The starting design is a nanobody that sits against a mostly helical patch of its target, dethiobiotin synthetase, using all three CDRs and part of its framework.

Target sequence: MAAGGEASPAPFALLARAHIERLGVSKAEFCRRTLLSEKTYERIRYGRIADRPRPETVMQVCVGLGLPLPDAEELFNAAGYHLGGCVLHEAYRALLAQGGLTVYGCDAALRSLGLPPLARWAEEP

Starting nanobody: QVQLQESGGGLVQAGDSLRLSCAASGRTSNIFIMGWFRQAPGKEREFVAASSVLTIALDSVKGRFTISRNNAKNTVYLQMNSLKPEDTAVYYCVALLQVYDPATGPNTVPKYWGQGTQVTVSS

In silico complex, binder last:
């Protein structure tokens, strides 16, 4: 949630922090589920509110936290992206709507569809 | 473990329509995505469209191709309208299975292919 008195939409960092707190997810669990580094967690949790992560990072947060599609769309919009603006982001939307996938599972599905993977670590076989 | 049977290909003229079908059989309970790739002569196989709980389509075919799915029949359809010579390709059905156990971490997404059906669009 943005600080009181702001007229703009809530920044990505505030929305992500709210979900982390609501779900009671520890730093270790967050990193395990999202496959993001502790440095990235610290940036989201305690870094500058105006930071806007790459769309791959937003996807990993959404999947790792198990967010339903409406919440995930809100996070993407707050980061400046639209789920549905291109074939890749349509695929993100479809995977989020499916639910029950891990970050590894989403990455495997993207590779199977011939689409860019979430991270280079997912390029193995 | 999963077998895919395509049908509906053929030779048509530019501007015509075709409807491709792909029926899945075997152990179909874990199929979460069904879709289509195509391969033109001398080119790499490329993604065209897929259906899960939502649809995904290659930008260049949006507005002309529509994907739909009948889950009761484990069948996916590709309605291809306003066909162009550049749509000429072998169209392959694909099925992706969700093999995921949240207690054990990473999962795989096995992929199965059909035999392909030829679509030829003359000018």
């Amino acid at each position: 949630m943005a600080a009181g008195g702001e007229a703009s939409p809530a920044p990505f960092a505030l929305l992500a922090r709210a979900h982390i707190e609501r779900l009671g997810v520890s730093k270790a669990e967050f990193c395990r589920r999202t496959l993001l580094s502790e440095k990235t967690y610290e940036r989201i949790r305690y870094g500058r509110i105006a930071d806007r992560p790459r769309p791959e990072t937003v996807m990993q947060v959404c999947v790792g936290l198990g967010l339903p599609l409406p919440d995930a769309e809100e996070l993407f919009n707050a980061a400046g992206y639209h789920l549905g603006g291109c074939v890749l982001h349509e695929a993100y939307r479809a995977l989020l709507a499916q639910g029950g996938l891990t970050v590894y599972g989403c990455d495997a599905a993207l590779r199977s569809l011939g689409l860019p993977p979430l991270a280079r670590w997912a390029e193995e076989p | 473990q999963v077998q895919l049977q395509e049908s509906g290909g053929g030779l048509v003229q530019a501007g015509d329509s075709l409807r491709l079908s792909c029926a899945a059989s075997g152990r179909t309970s874990n199929i979460f995505i069904m879709g289509w790739f195509r391969q033109a002569p001398g080119k790499e196989r490329e993604f065209v469209a897929a259906s899960s709980v939502l649809t995904i389509a290659l930008d260049s075919v949006k507005g002309r191709f529509t994907i739909s799915r009948n889950n009761a029949k484990n069948t996916v359809y590709l309605q291809m309208n306003s066909l162009k010579p550049e749509d000429t390709a072998v169209y392959y059905c694909v099925a992706l299975l969700q093999v995921y156990d949240p207690a054990t971490g990473p999962n795989t997404v096995p992929k199965y292919w059909g035999q392909g059906t030829q679509v030829t669009v003359s000018s």

Numbering is sequential along each chain, not an antibody scheme, and residues are the nanobody's unless marked as the target's. In CDR2, V53, L54 and I56 lie along the target helix spanning E90 to Q98, while framework K62 forms a salt bridge with target E90. CDR3 follows the target from G100 to L113, and I33, F37, F47 and L96 gather around target L113. Every structure and outcome here reflects how a prediction model sees the interface, not a measurement.

Round 1 changes S to T at position 52 in CDR2, and predicted binding is about the same. Serine only grazes target A94 and Q98, whereas threonine rests on the first and hydrogen-bonds to the second. Contacts lost elsewhere, with target G100 and L101, may offset that gain. The starting design remains the parent, the best so far.

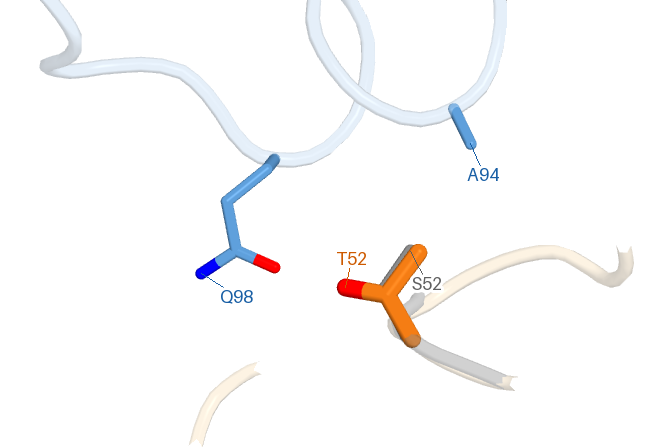
S to T at position 52, with the old side chain gray, the new one orange, and target A94 and Q98 blue. Here and below, any dashes link polar atoms that lie close in one sampled model; the text counts only contacts that most of the models share.

Round 2 combines D to V at position 59, L to Q at 96, Q to M at 98 and V to Y at 109. The set is predicted to diminish binding sharply, and no reliable pose emerges. Possibly glutamine suits target L113 poorly, or tyrosine crowds the small target residues G105, A108 and A109.

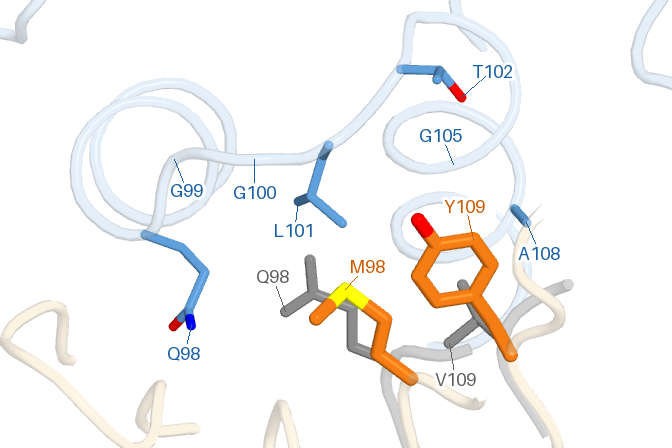
V to Y at 109 and Q to M at 98, overlaid on the parent's pose near target L101, G105 and A108.

In round 3, A to Y at position 57 is predicted to boost binding, and it carries forward. Both residues make a backbone hydrogen bond to target E90, so the contacts don't explain the gain.

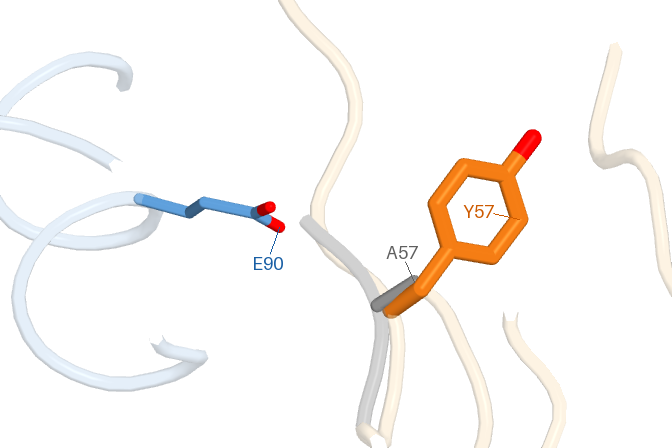
A to Y at position 57, beside target E90.

Round 4 pairs L to F at position 54 with L to Q at 96, and predicted binding is greatly diminished. The variant cannot be placed with confidence. In the parent, L54 fits against target R93, A94 and A97, where a ring may be too bulky, but the glutamine shared with round 2 is also suspect.

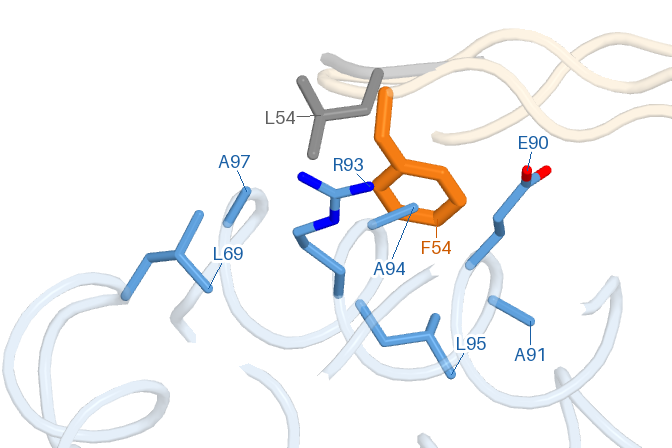
L to F at position 54, overlaid on the parent's pose near target R93, A94 and A97.

Round 5 brings Y to H at position 57, D to S at 59, L to F at 96 and V to S at 109. Together they are predicted to diminish binding severely, leaving no dependable pose. Serine may give up valine's nonpolar contact with target A108 and A109, though no substitution is isolated.

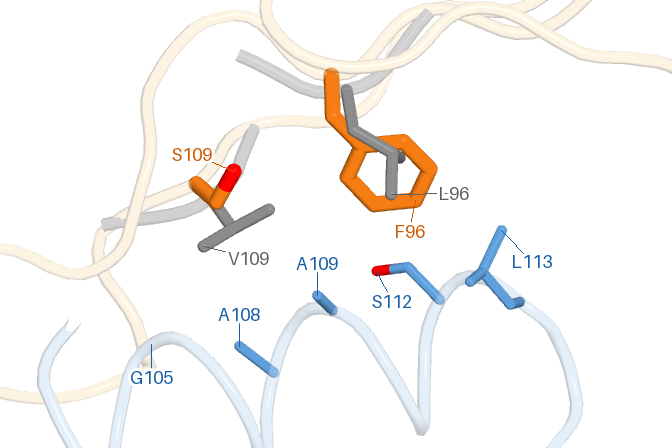
L to F at 96 and V to S at 109, overlaid on the parent's pose near target A108, A109, S112 and L113.

With V to A at position 53 and P to R at 106, round 6 is predicted to diminish binding greatly. Alanine still touches target A97 but no longer reaches target Q98, and Y57 loses its bond to target E90. Arginine settles against target Y104, which proline only brushes, so the trouble may lie in CDR2.

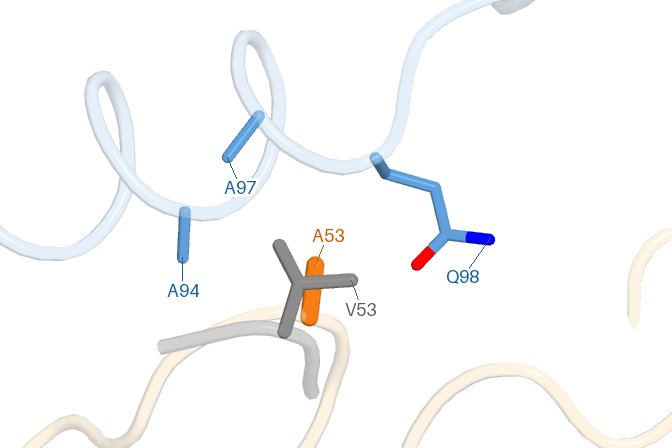
V to A at position 53, with target A94, A97 and Q98.

Round 7 tries F to R at position 32 in CDR1 and L to I at 54. Predicted binding falls steeply, and the pose is uncertain. A charge replaces the ring lying on target Q98, while isoleucine branches closer to the backbone than leucine. Either could spoil the fit along the helix.

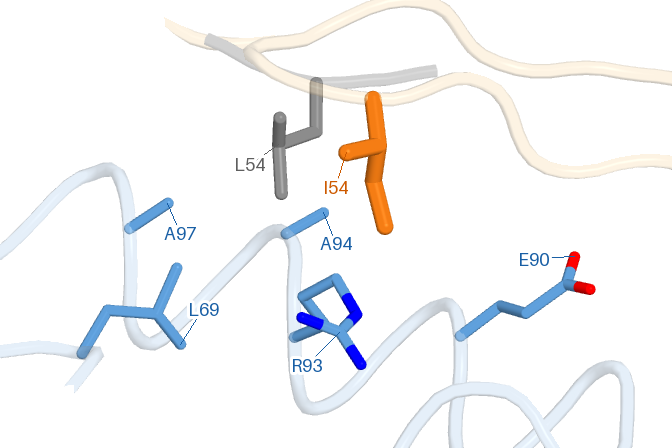
L to I at position 54, with target R93, A94 and A97.

Round 8 repeats F to R at position 32, now with Y to D at 57, and is predicted to diminish binding heavily. Again there is no trustworthy pose. The arginine is a common factor, but aspartate could also be repelled by target E90.

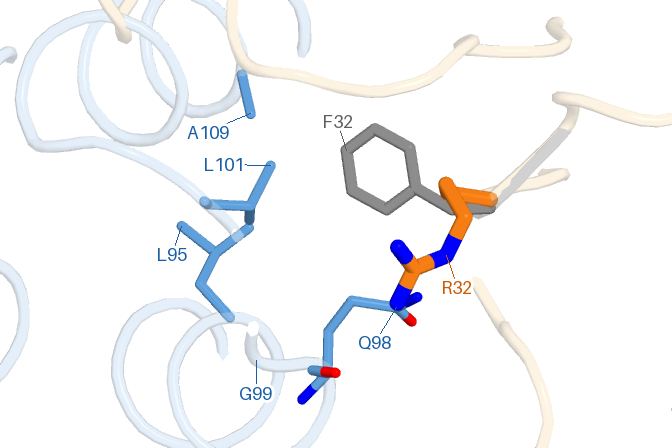
F to R at position 32, overlaid on the parent's pose near target L95, Q98 and L101.

Round 9 makes I to L at position 56 and D to E at 59, a pair predicted to diminish binding sharply. Leucine keeps target E90 and A91 but loses target A94, and glutamate finds no steady partner. L54 also leaves target A97, and hydrogen bonds to target E90 and S112 disappear, suggesting a looser fit overall.

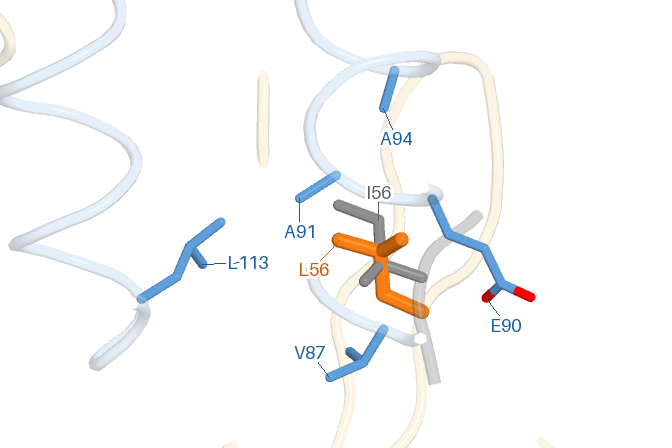
I to L at position 56, with target E90, A91 and A94.

In round 10, Q to L at position 98 and P to R at 106 are predicted to boost binding, and both join the parent. Leucine keeps glutamine's contact with target L101 and is plausibly a better nonpolar match. Arginine lies against target Y104 and hydrogen-bonds to it, while N107 gains contacts with target T102 and G105. Neither substitution can take sole credit, but the shortened side chain at 53 now looks the likelier problem in round 6.

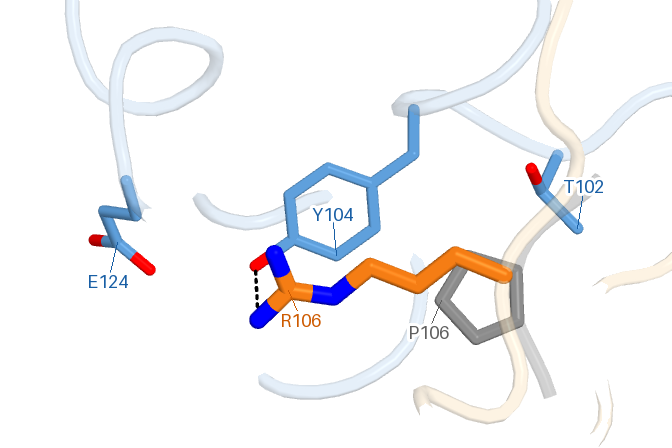
P to R at position 106, with target T102, Y104 and E124.

Round 11 changes L to R at position 96, which is predicted to diminish binding greatly. Arginine hydrogen-bonds to target S112 and forms a salt bridge with target E123, but in a different pose and without leucine's contact with target L113. The new polar contacts apparently cannot replace that hydrophobic fit.

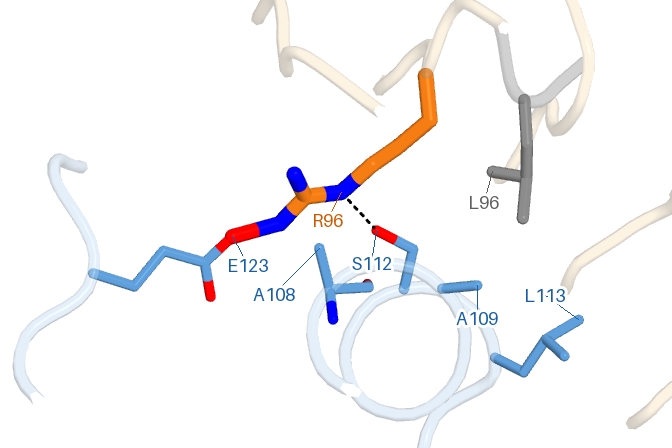
L to R at position 96, with target S112, L113 and E123.

Round 12 combines L to I at position 54, Y to K at 57, L to N at 96 and R to Y at 106. Modelled binding is severely diminished, with no convincing pose. Residues facing target A94, E90, L113 and Y104 change at once, so blame cannot be assigned, although L96 is again among those replaced.

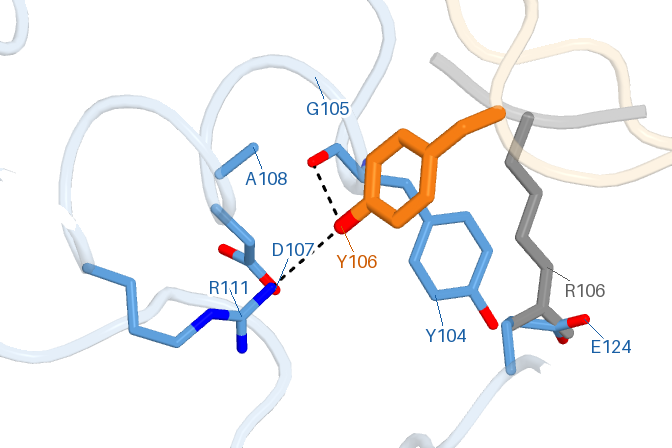
R to Y at position 106, with target Y104, G105 and A108.

Round 13 alters CDR3 with L to G at position 97, V to Y at 99, Y to T at 100 and P to D at 110. The set is predicted to boost binding and is carried forward. None of these positions steadily touches the target before or after, and F32 and I33 lose contact with target L95 and L113, respectively. The contacts don't explain the gain; a change in loop shape is one possibility.

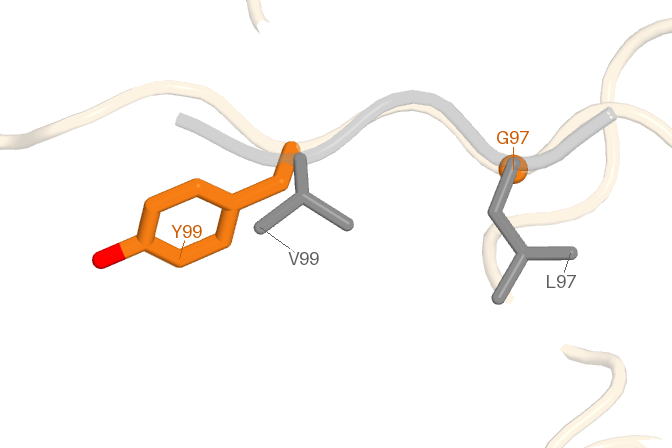
L to G at 97 and V to Y at 99, with no target residue near enough to draw.

In round 14, V to E at position 109 is predicted to diminish binding drastically. Valine rests on target A108, whereas the variant has no reliable placement. A carboxylate probably pays too much to shed water against this small nonpolar surface.

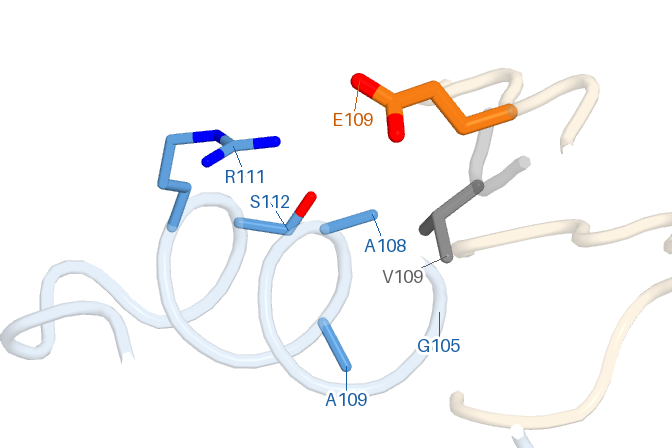
V to E at position 109, with target G105, A108 and A109.

Round 15 pairs I to P at position 56 with R to Y at 106, and predicted binding drops far below the parent's. Proline retains isoleucine's contacts, though it may strain the backbone, and D59 loses a hydrogen bond to target V87. Tyrosine gives up the contact with target Y104. Either site could be responsible.

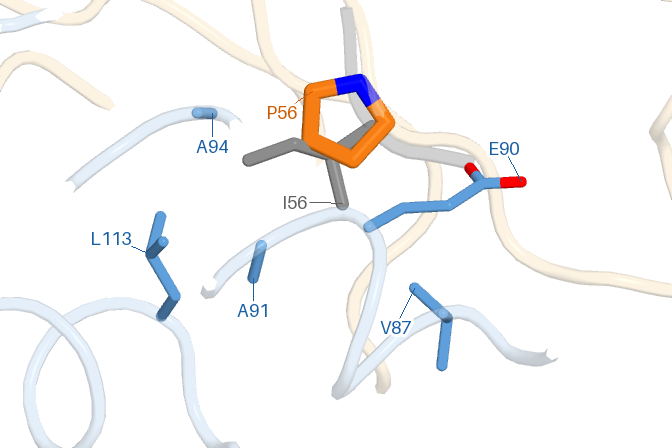
I to P at position 56, with target V87, E90, A91 and A94.

Round 16, L to F at position 98, is predicted to diminish binding. The ring still meets target L101, but N107 loses its own contact there and a backbone hydrogen bond to target T102. The extra bulk may displace that neighbour.

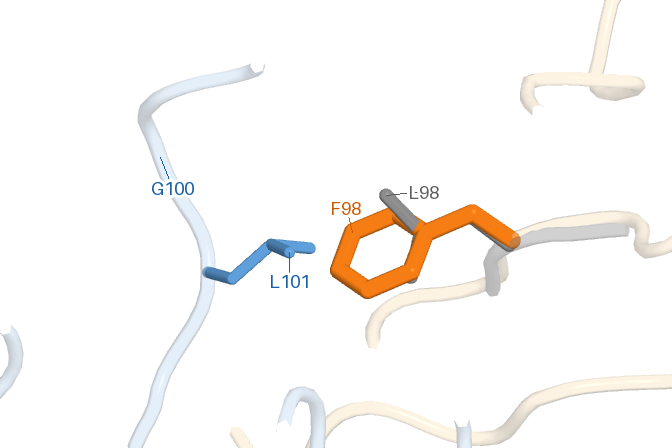
L to F at position 98, with target G100 and L101.

Round 17 tries L to W at position 98 with N to T at 107, and the pair is predicted to diminish binding. Tryptophan reaches target G105 as well as L101, but threonine loses asparagine's hydrogen bonds to target T102. As in round 16, a larger residue at 98 accompanies poorer contact at 107, though here that residue changes too.

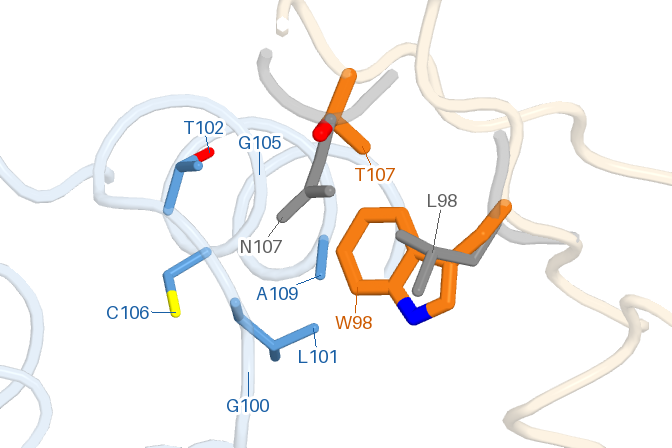
N to T at 107 and L to W at 98, with target L101, T102 and G105.

Round 18 makes D to E at position 59, leaving predicted binding essentially unchanged, so the parent stays. Aspartate's hydrogen bond to the backbone of target V87 disappears, as does the Y57 bond to target E90, so neither seems essential. This points toward the leucine at 56 as the problem in round 9, albeit in a different parent.

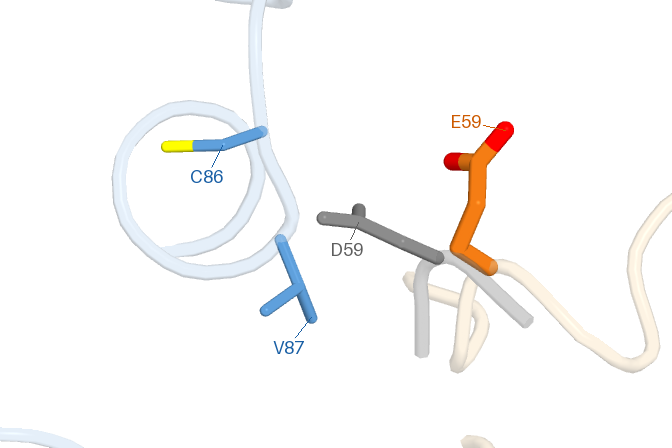
D to E at position 59, with target C86 and V87.

The best design overall comes from round 13 and carries Y57, G97, L98, Y99, T100, R106 and D110. It is predicted to bind far better than the start, with a confidently modelled interface.

Final nanobody: QVQLQESGGGLVQAGDSLRLSCAASGRTSNIFIMGWFRQAPGKEREFVAASSVLTIYLDSVKGRFTISRNNAKNTVYLQMNSLKPEDTAVYYCVALGLYTDPATGRNTVDKYWGQGTQVTVSS

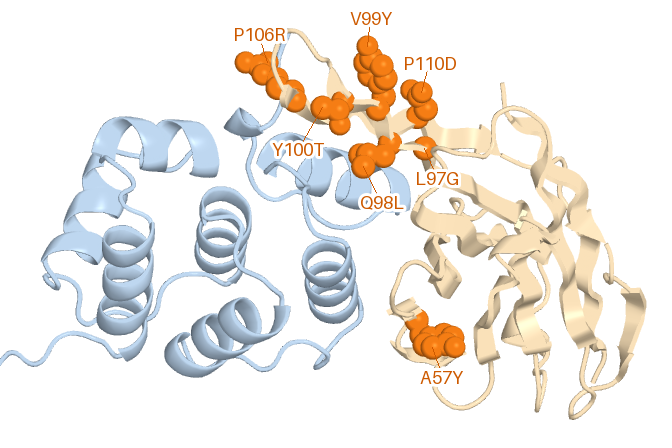
The final complex, with the target pale blue, the nanobody pale orange and side chains that differ from the start as orange spheres.

For this target, the predictions favor closely fitted nonpolar side chains: F32, V53, L54 and I56 along the target's E90 to Q98 helix, F37, F47 and L96 around target L113, and V109 on target A108. Leucine at 98 suits target L101 better than an aromatic ring does. The favored polar contacts are N107 hydrogen-bonding to target T102 and K62, never varied, pairing with target E90. Tyrosine is preferred to alanine at 57, while R106 on target Y104 and the changes at 97, 99, 100 and 110 are supported only in combination.

Conservative substitutions at 52 and 59 appear tolerated. The predictions argue most directly against arginine at 96, glutamate at 109 and extra bulk at 98. They also discourage changing 32, 53, 54 or 56, even between leucine and isoleucine, though that evidence comes entirely from combined substitutions.